A nanobody against an HPr phosphocarrier protein

A leucine on one of the target's helices is the most distinctive residue of this site, and the starting nanobody gathers framework and loop side chains around it. The target is an HPr family phosphocarrier protein from Entomospira. All structures and binding outcomes here come from computation, not experiment.

Target sequence: MVHEKVTIIDPIGLHARPTSILVNEAKKYESKMTIRYGEKEASLVAMLKVLALAVAEGAEVEISAEGSDEEDALKGVIAVMKSNNLI

Starting nanobody: QVQLVESGGGLVQAGGSLRLSCAASGFTGRINEMGWYRQAPGKEREFVAAIDVRRGSTYYADSVKGRFTISRDNAKNTVYLQMNSLKPEDTAVYYCAVASRTPGDPGGEDVYWGQGTQVTVSS

Folding the sequences together gives this model.
């Protein structure tokens, strides 16, 4: 299992568009991916549950991946977050 | 134009059952996920359950696992929530939610919300 903590800088947080970007990237990998926000967590392929986390600007979240391609999965998701100015 | 029509709410005694329905129409983008949120008086809206349209995978909040079942009509864009062993804590307005592709936006999805249906569980 690999993981990384990131801080959300999008002014609205993880609203529908940034959440869909994360979810669609996560779906490319075989690894089980999760996002954790405080005591709450969601699978990164469950868009409606990720939205329910209500991640705001400035929130610290932990992205985790576990599986055969876990390193590529984590790198890929982090890369799309950076390129879309989410972190 | 997009419409989400919820039905099946009402008053029920604790331990009882209700089945909610949400019929989706007017979508021009592909529907990817359908689900339910709820909002109790004085609380924030919370996730209840969702189903992935293509894969059939289901997701539940911990508070409803084993009691609620989400399902979908294969022939229609209709999602159901079977609620068994209802508790007073389940009292809330239940909202249908649909995630669909944004037409003309290859990476985008939009989320649509219904108007809500009241579920009241008396002790």
């Amino acid at each position: 299992m690999v993981h990384e903590k990131v801080t959300i800088i999008d002014p609205i947080g993880l609203h529908a568009r940034p959440t869909s970007i994360l979810v669609n990237e996560a779906k490319k990998y075989e690894s089980k991916m999760t996002i954790r926000y405080g005591e709450k967590e969601a699978s990164l392929v469950a868009m409606l549950k990720v939205l329910a986390l209500a991640v705001a600007e400035g929130a610290e979240v932990e992205i985790s991946a576990e599986g055969s391609d876990e390193e590529d999965a984590l790198k890929g998701v982090i890369a799309v977050m950076k390129s879309n100015n989410l972190i | 134009q997009v419409q989400l029509v919820e039905s099946g709410g009402g008053l029920v005694q604790a331990g009882g059952s209700l089945r909610l329905s949400c019929a989706a129409s007017g979508f021009t983008g592909r529907i990817n996920e359908m689900g339910w949120y709820r909002q109790a008086p004085g609380k924030e809206r919370e996730f209840v359950a969702a189903i992935d349209v293509r894969r059939g995978s289901t997701y539940y909040a911990d508070s409803v696992k084993g009691r609620f079942t989400i399902s979908r009509d294969n022939a229609k864009n209709t999602v159901y929530l079977q609620m068994n062993s209802l508790k007073p804590e389940d009292t809330a307005v239940y909202y249908c939610a649909v995630a669909s592709r944004t037409p003309g936006d290859p990476g985008g999805e939009d989320v649509y919300w219904g108007q809500g249906t009241q579920v009241t569980v008396s002790s």

Residues are numbered sequentially along each chain, not by an antibody scheme. The leucine is target L48, contacted by binder E33, Y37, F47, A50, A97 and V111. Binder E33 and Y37 also hydrogen-bond to its backbone, while CDR3 reaches a second helix carrying target R17 and S20. Each trial makes replacements in the binder and is compared with the best design so far, called the parent sequence.

The first trial is D52E in CDR2, where the aspartate only grazes target K27. Predicted binding is weaker. The glutamate brushes target V45 instead, and binder Y60 loses its backbone hydrogen bond to target K49. The longer acid finds no charged partner and may nudge the binder out of register.

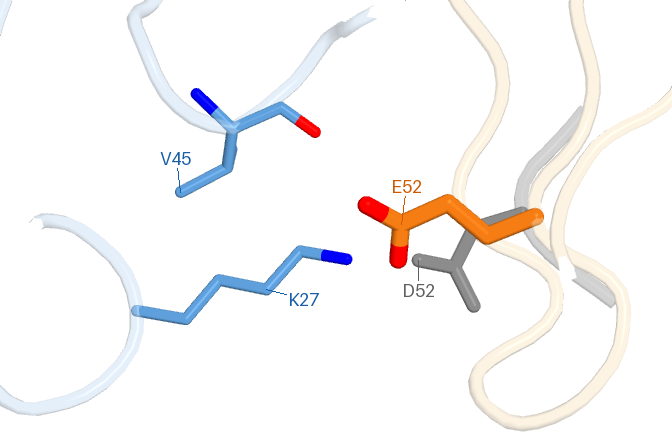
D52E near target K27 and V45, with the old side chain gray, the new one orange and target residues blue. Dashes in these pictures mark polar contacts in a single prediction; a bond that most other predictions lack is treated as absent in the text.

A50V and R55F come next, both in CDR2. A50 rests against target L48, and R55 lightly touches target K27 and V45. The modelled interface deteriorates sharply, and no reliable pose emerges. Valine may crowd the leucine, but its effect cannot be separated from that of the phenylalanine.

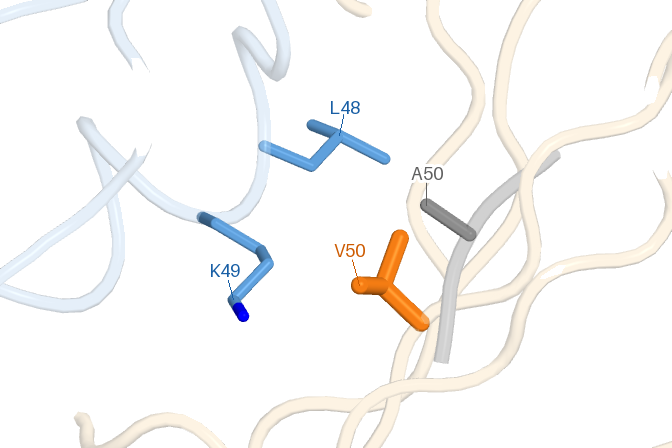
A50V beside target L48 and K49.

G108L adds a side chain in CDR3, where glycine makes scant contact with target R17 and S20. Predicted binding is stronger, and this becomes the parent sequence. The leucine lies against target R17 and I21, probably covering nonpolar surface that glycine left open. The salt bridge from binder D105 to R17 and the hydrogen bond from binder G107 to S20 are lost, but in this parent binder D110 pairs with R17.

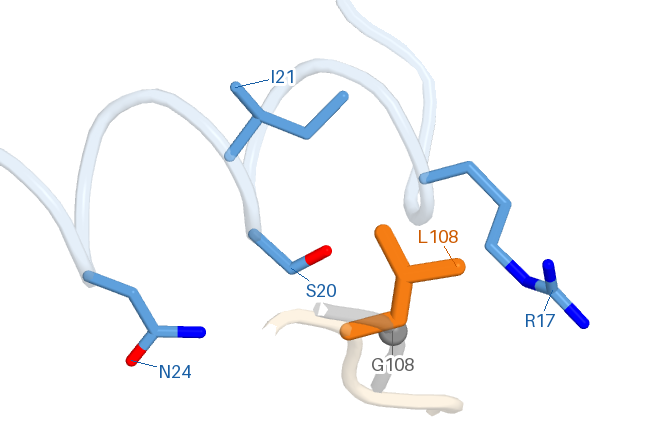
G108L with target R17, S20, I21 and N24.

The next trial combines E33Y, G107E and D110W. E33 in CDR1 hydrogen-bonds to the backbone of target M47 and L48, the G107 backbone now bonds to target N24, and D110 holds target R17. Predicted binding is far weaker, with no dependable placement of the binder. Two acids with polar partners and a flexible glycine go at once, and any of these losses could matter.

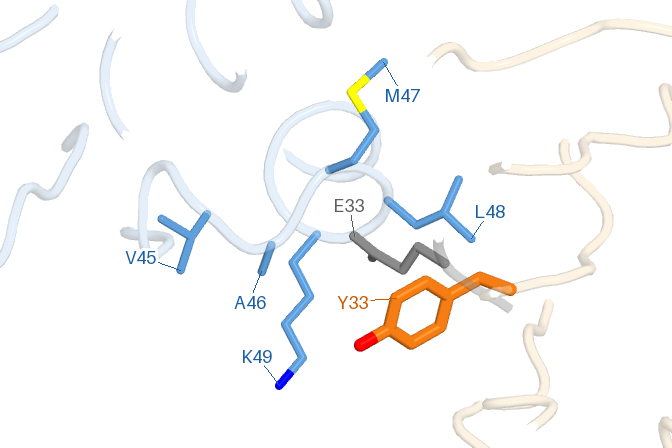
E33Y beside target A46, M47 and L48.

D110I changes only the aspartate paired with target R17. The modelled interface deteriorates. Isoleucine makes no lasting contact, and binder Y60, L108 and V111 each lose an interaction. The salt bridge probably helps to position CDR3 in this parent.

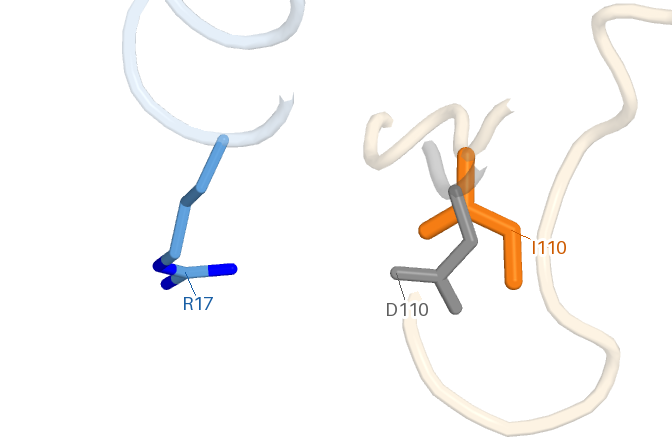
D110I near target R17.

Three CDR3 replacements follow: A97I, A99F and T102D. A97 contacts target L48, whereas A99 only skims target M47 and L48, and T102 skims target R17. Predicted binding is essentially unchanged, so the parent sequence stays. I97 still meets L48, F99 settles against target S20 and M47, and D102 finds no steady partner. The added packing may be offset by the loss of the loop's hydrogen bonds to target N24 and S20 and its contact with I21.

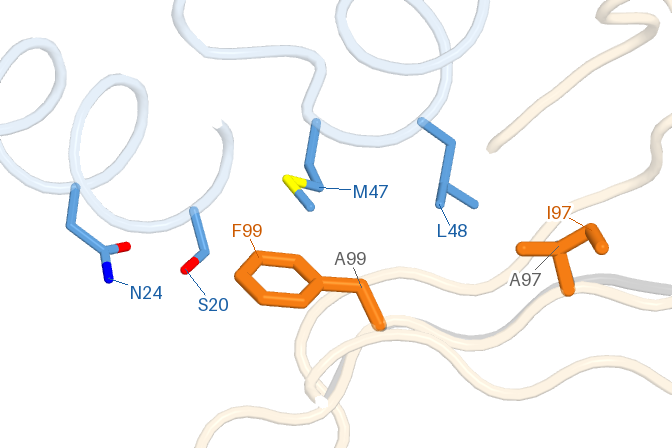
A99F and A97I with target S20, N24, M47 and L48.

L108T and E109L alter neighbouring positions. L108 covers target R17 and I21, while E109 lies against target S20 and M47 and bonds to S20 through its backbone. The modelled interface deteriorates severely, leaving no trustworthy pose. Threonine may be too small and polar to stand in for leucine, although neither replacement is tested alone.

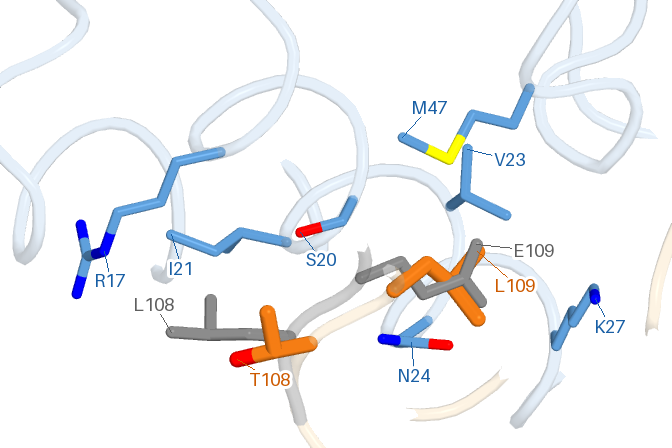
E109L and L108T with target R17, S20, I21 and M47.

With L108W, the leucine on target R17 and I21 gives way to the largest aromatic side chain. Predicted binding is weaker. Tryptophan keeps both contacts, but binder Y37 loses a hydrogen bond that it makes to the backbone of target A52 in the parent. The bulky ring may shift the binder enough to disturb its framework contacts.

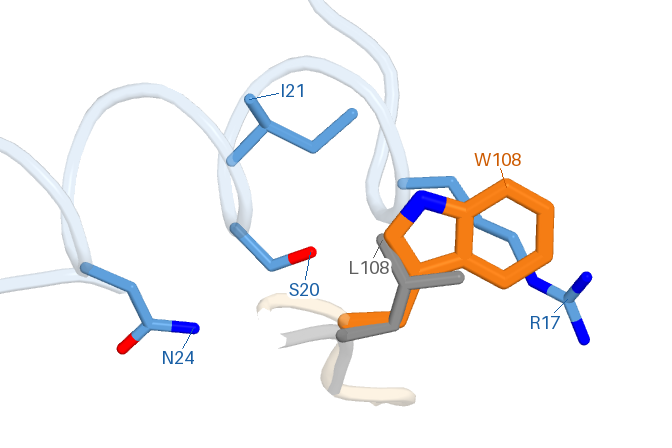
L108W beside target R17 and I21.

V111Y enlarges a CDR3 residue that sits against target L48 and L51. Predicted binding is much weaker, and the model cannot settle on a pose. A compact valine suits these two leucines, and there is probably no room for a phenol ring.

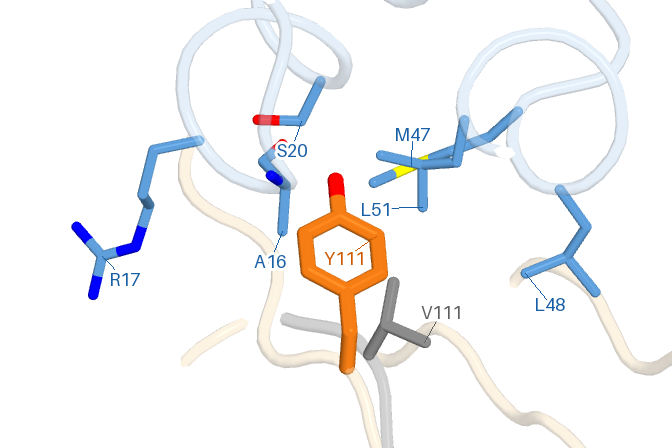
V111Y laid onto the parent's pose, near target M47, L48 and L51.

Y59K, A97D and L108Y are then made together. Y59 in CDR2 touches target A46, A97 touches target L48, and L108 touches target R17 and I21. The modelled interface deteriorates greatly, and no credible complex forms. Burying aspartate against L48 is a plausible cause, though the other replacements may contribute.

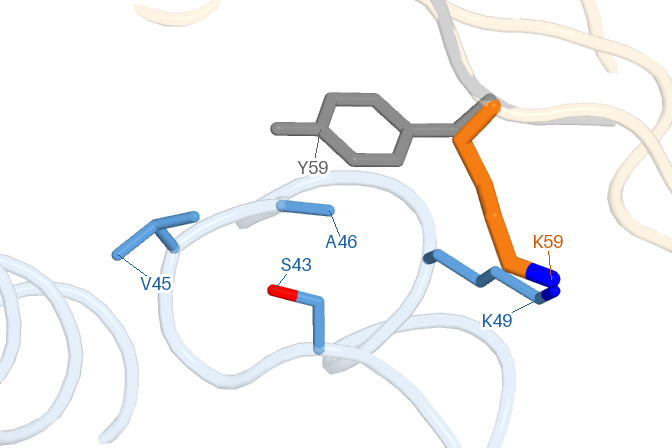
Y59K laid onto the parent's pose, near target S43, A46 and K49.

L108Y is next tried alone, again replacing the leucine on target R17 and I21. Predicted binding is weaker. Tyrosine retains both contacts and adds a hydrogen bond to R17, yet the bond from binder Y37 to target A52 disappears, as with tryptophan. A local gain apparently fails to repay a disturbance elsewhere. This milder loss also suggests that L108Y alone does not account for the preceding result.

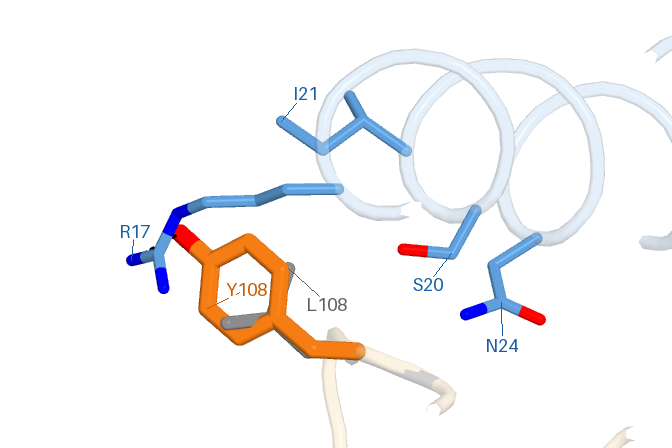
L108Y beside target R17 and I21.

P106L replaces a CDR3 proline that has only marginal contact with target N24. The modelled interface is about as good as before, and the parent sequence is kept. Leucine has no persistent partner, suggesting that this side chain lies outside the working interface.

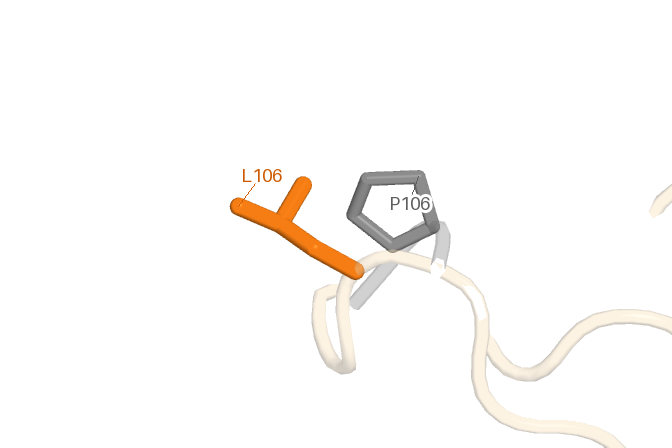
P106L, with no target residue close enough to be drawn.

G35Y is paired with Y59F. G35 in CDR1 is just within reach of target L48, and Y59 leans on target A46. Predicted binding is far weaker, and the binder's position becomes uncertain. A ring in place of glycine could take the space that L48 needs, but removal of the Y59 hydroxyl cannot be excluded as a cause.

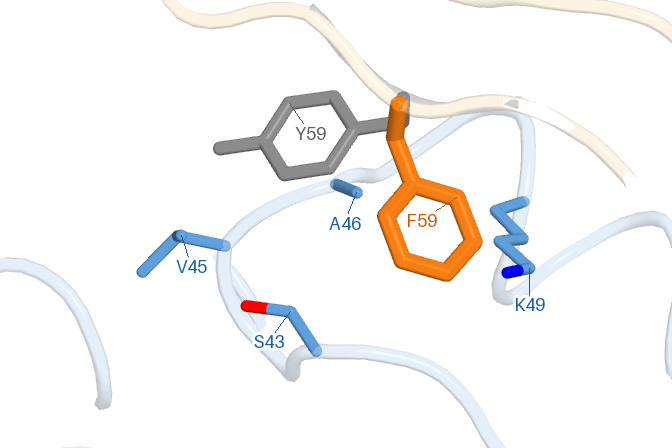
Y59F laid onto the parent's pose, near target S43, A46 and K49.

Another trial brings Y59L, T102Y and P106H. Besides the contact of Y59 with target A46, T102 and P106 have faint contacts with target R17 and N24, respectively. The modelled interface deteriorates, and the pose shifts. L59 moves to target K49, while neither new CDR3 residue engages steadily. Binder E33 gains a salt bridge to K49, but binder Y37 and F47 stop packing against target L48, which likely outweighs the gains.

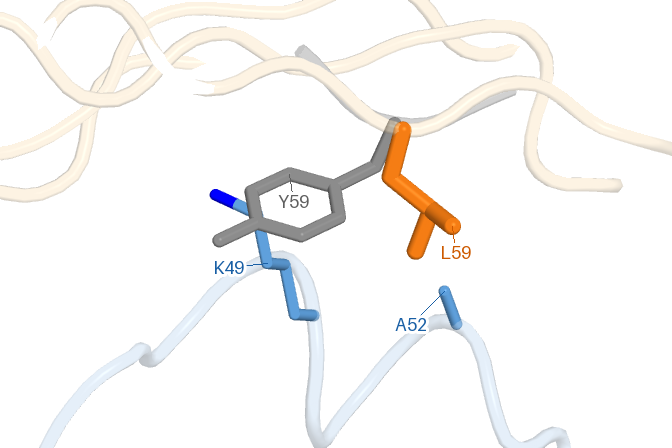
Y59L near target K49 and A52, with the old binder laid onto the new pose.

T102V and E109S change the threonine at the fringe of target R17 and the glutamate on target S20 and M47. Predicted binding is stronger, and both replacements enter the parent sequence. V102 remains peripheral, and S109 keeps the backbone bond to S20 and the contact with M47. No new contact explains the gain. Removing an unpaired charge beside methionine may help, but neither replacement is isolated.

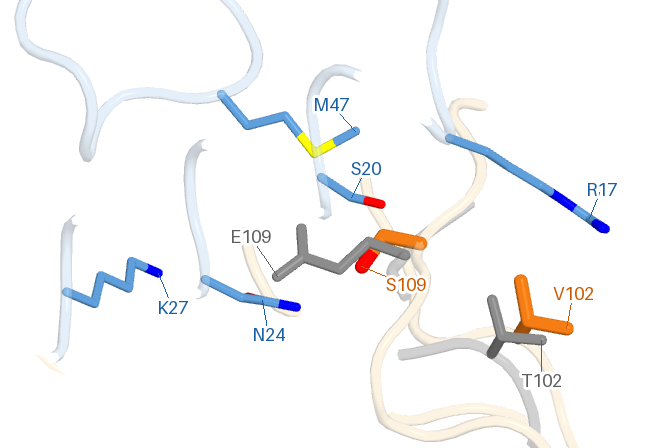
E109S and T102V with target R17, S20 and M47.

A97I, L108F and S109I are applied to this parent. A97 meets target L48, L108 meets target R17 and I21, and S109 meets target S20 and M47. The modelled interface improves, and all three are carried forward. I97 stays on L48, F108 lies against target A16 and R17, and I109 packs against S20 and M47 while keeping the backbone bond. Binder A99 now reaches L48, binder R101 hydrogen-bonds to target N24, and binder D105 takes over the R17 salt bridge from D110. The loop seems to have reseated into a closer fit.

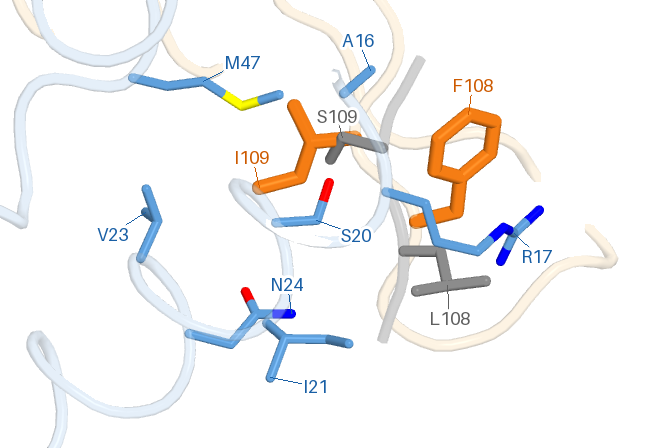
S109I and L108F with target A16, R17, S20 and M47.

F108L restores leucine in place of the ring on target A16 and R17. Predicted binding is much weaker. Leucine keeps only R17, and although binder G107 regains its bond to target S20, the new interactions of binder A99, R101 and D105 all vanish. Phenylalanine therefore appears to support the reseated loop. Tryptophan and tyrosine fared poorly in an earlier parent, so both the particular ring and its neighbours may matter.

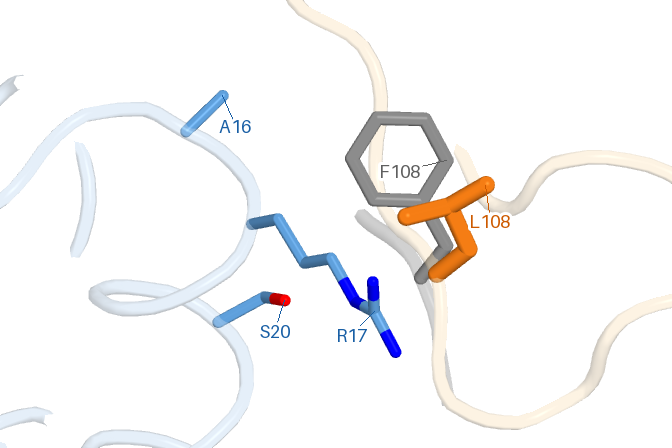
F108L with target A16, R17 and S20.

The best design overall carries A97I, T102V, G108F and E109I. Its predicted binding is far stronger than that of the starting nanobody, and its interface is modelled with confidence.

Final nanobody: QVQLVESGGGLVQAGGSLRLSCAASGFTGRINEMGWYRQAPGKEREFVAAIDVRRGSTYYADSVKGRFTISRDNAKNTVYLQMNSLKPEDTAVYYCIVASRVPGDPGFIDVYWGQGTQVTVSS

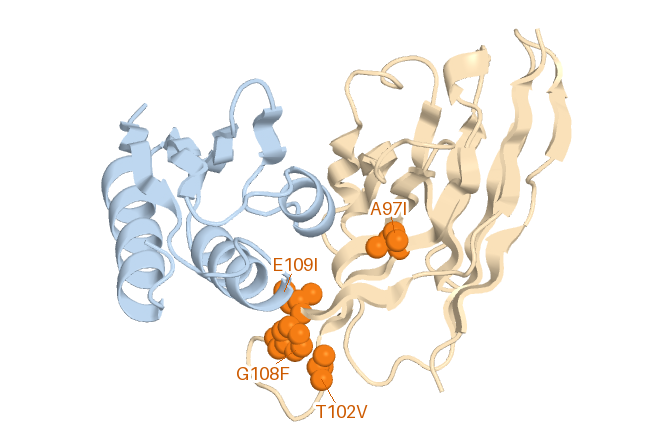
The final complex, with the target pale blue, the binder pale orange and side chains that differ from the start as orange spheres.

For this target, the predictions favor a snug, largely nonpolar enclosure for L48, built from aromatic binder residues Y37 and F47 and aliphatic A50, I97, A99 and V111. Binder E33 and Y37 supply hydrogen bonds to the target backbone there, and Y59 covers target S43 and A46. Along the other helix, the predictions favor phenylalanine at binder position 108 against target A16 and R17, an uncharged residue at 109 beside target M47, and an acid placed to pair with R17. Binder R101 and the backbone at 107 and 109 provide hydrogen bonds to target N24 and S20.

The modelled results argue against a large ring at binder position 111, a longer acid at 52, and removal of the acid that holds target R17. Bulk at 35 or 50 and charge at 97 are also suspect, though each was tried only in combination. An added contact is not enough when it costs others across the interface.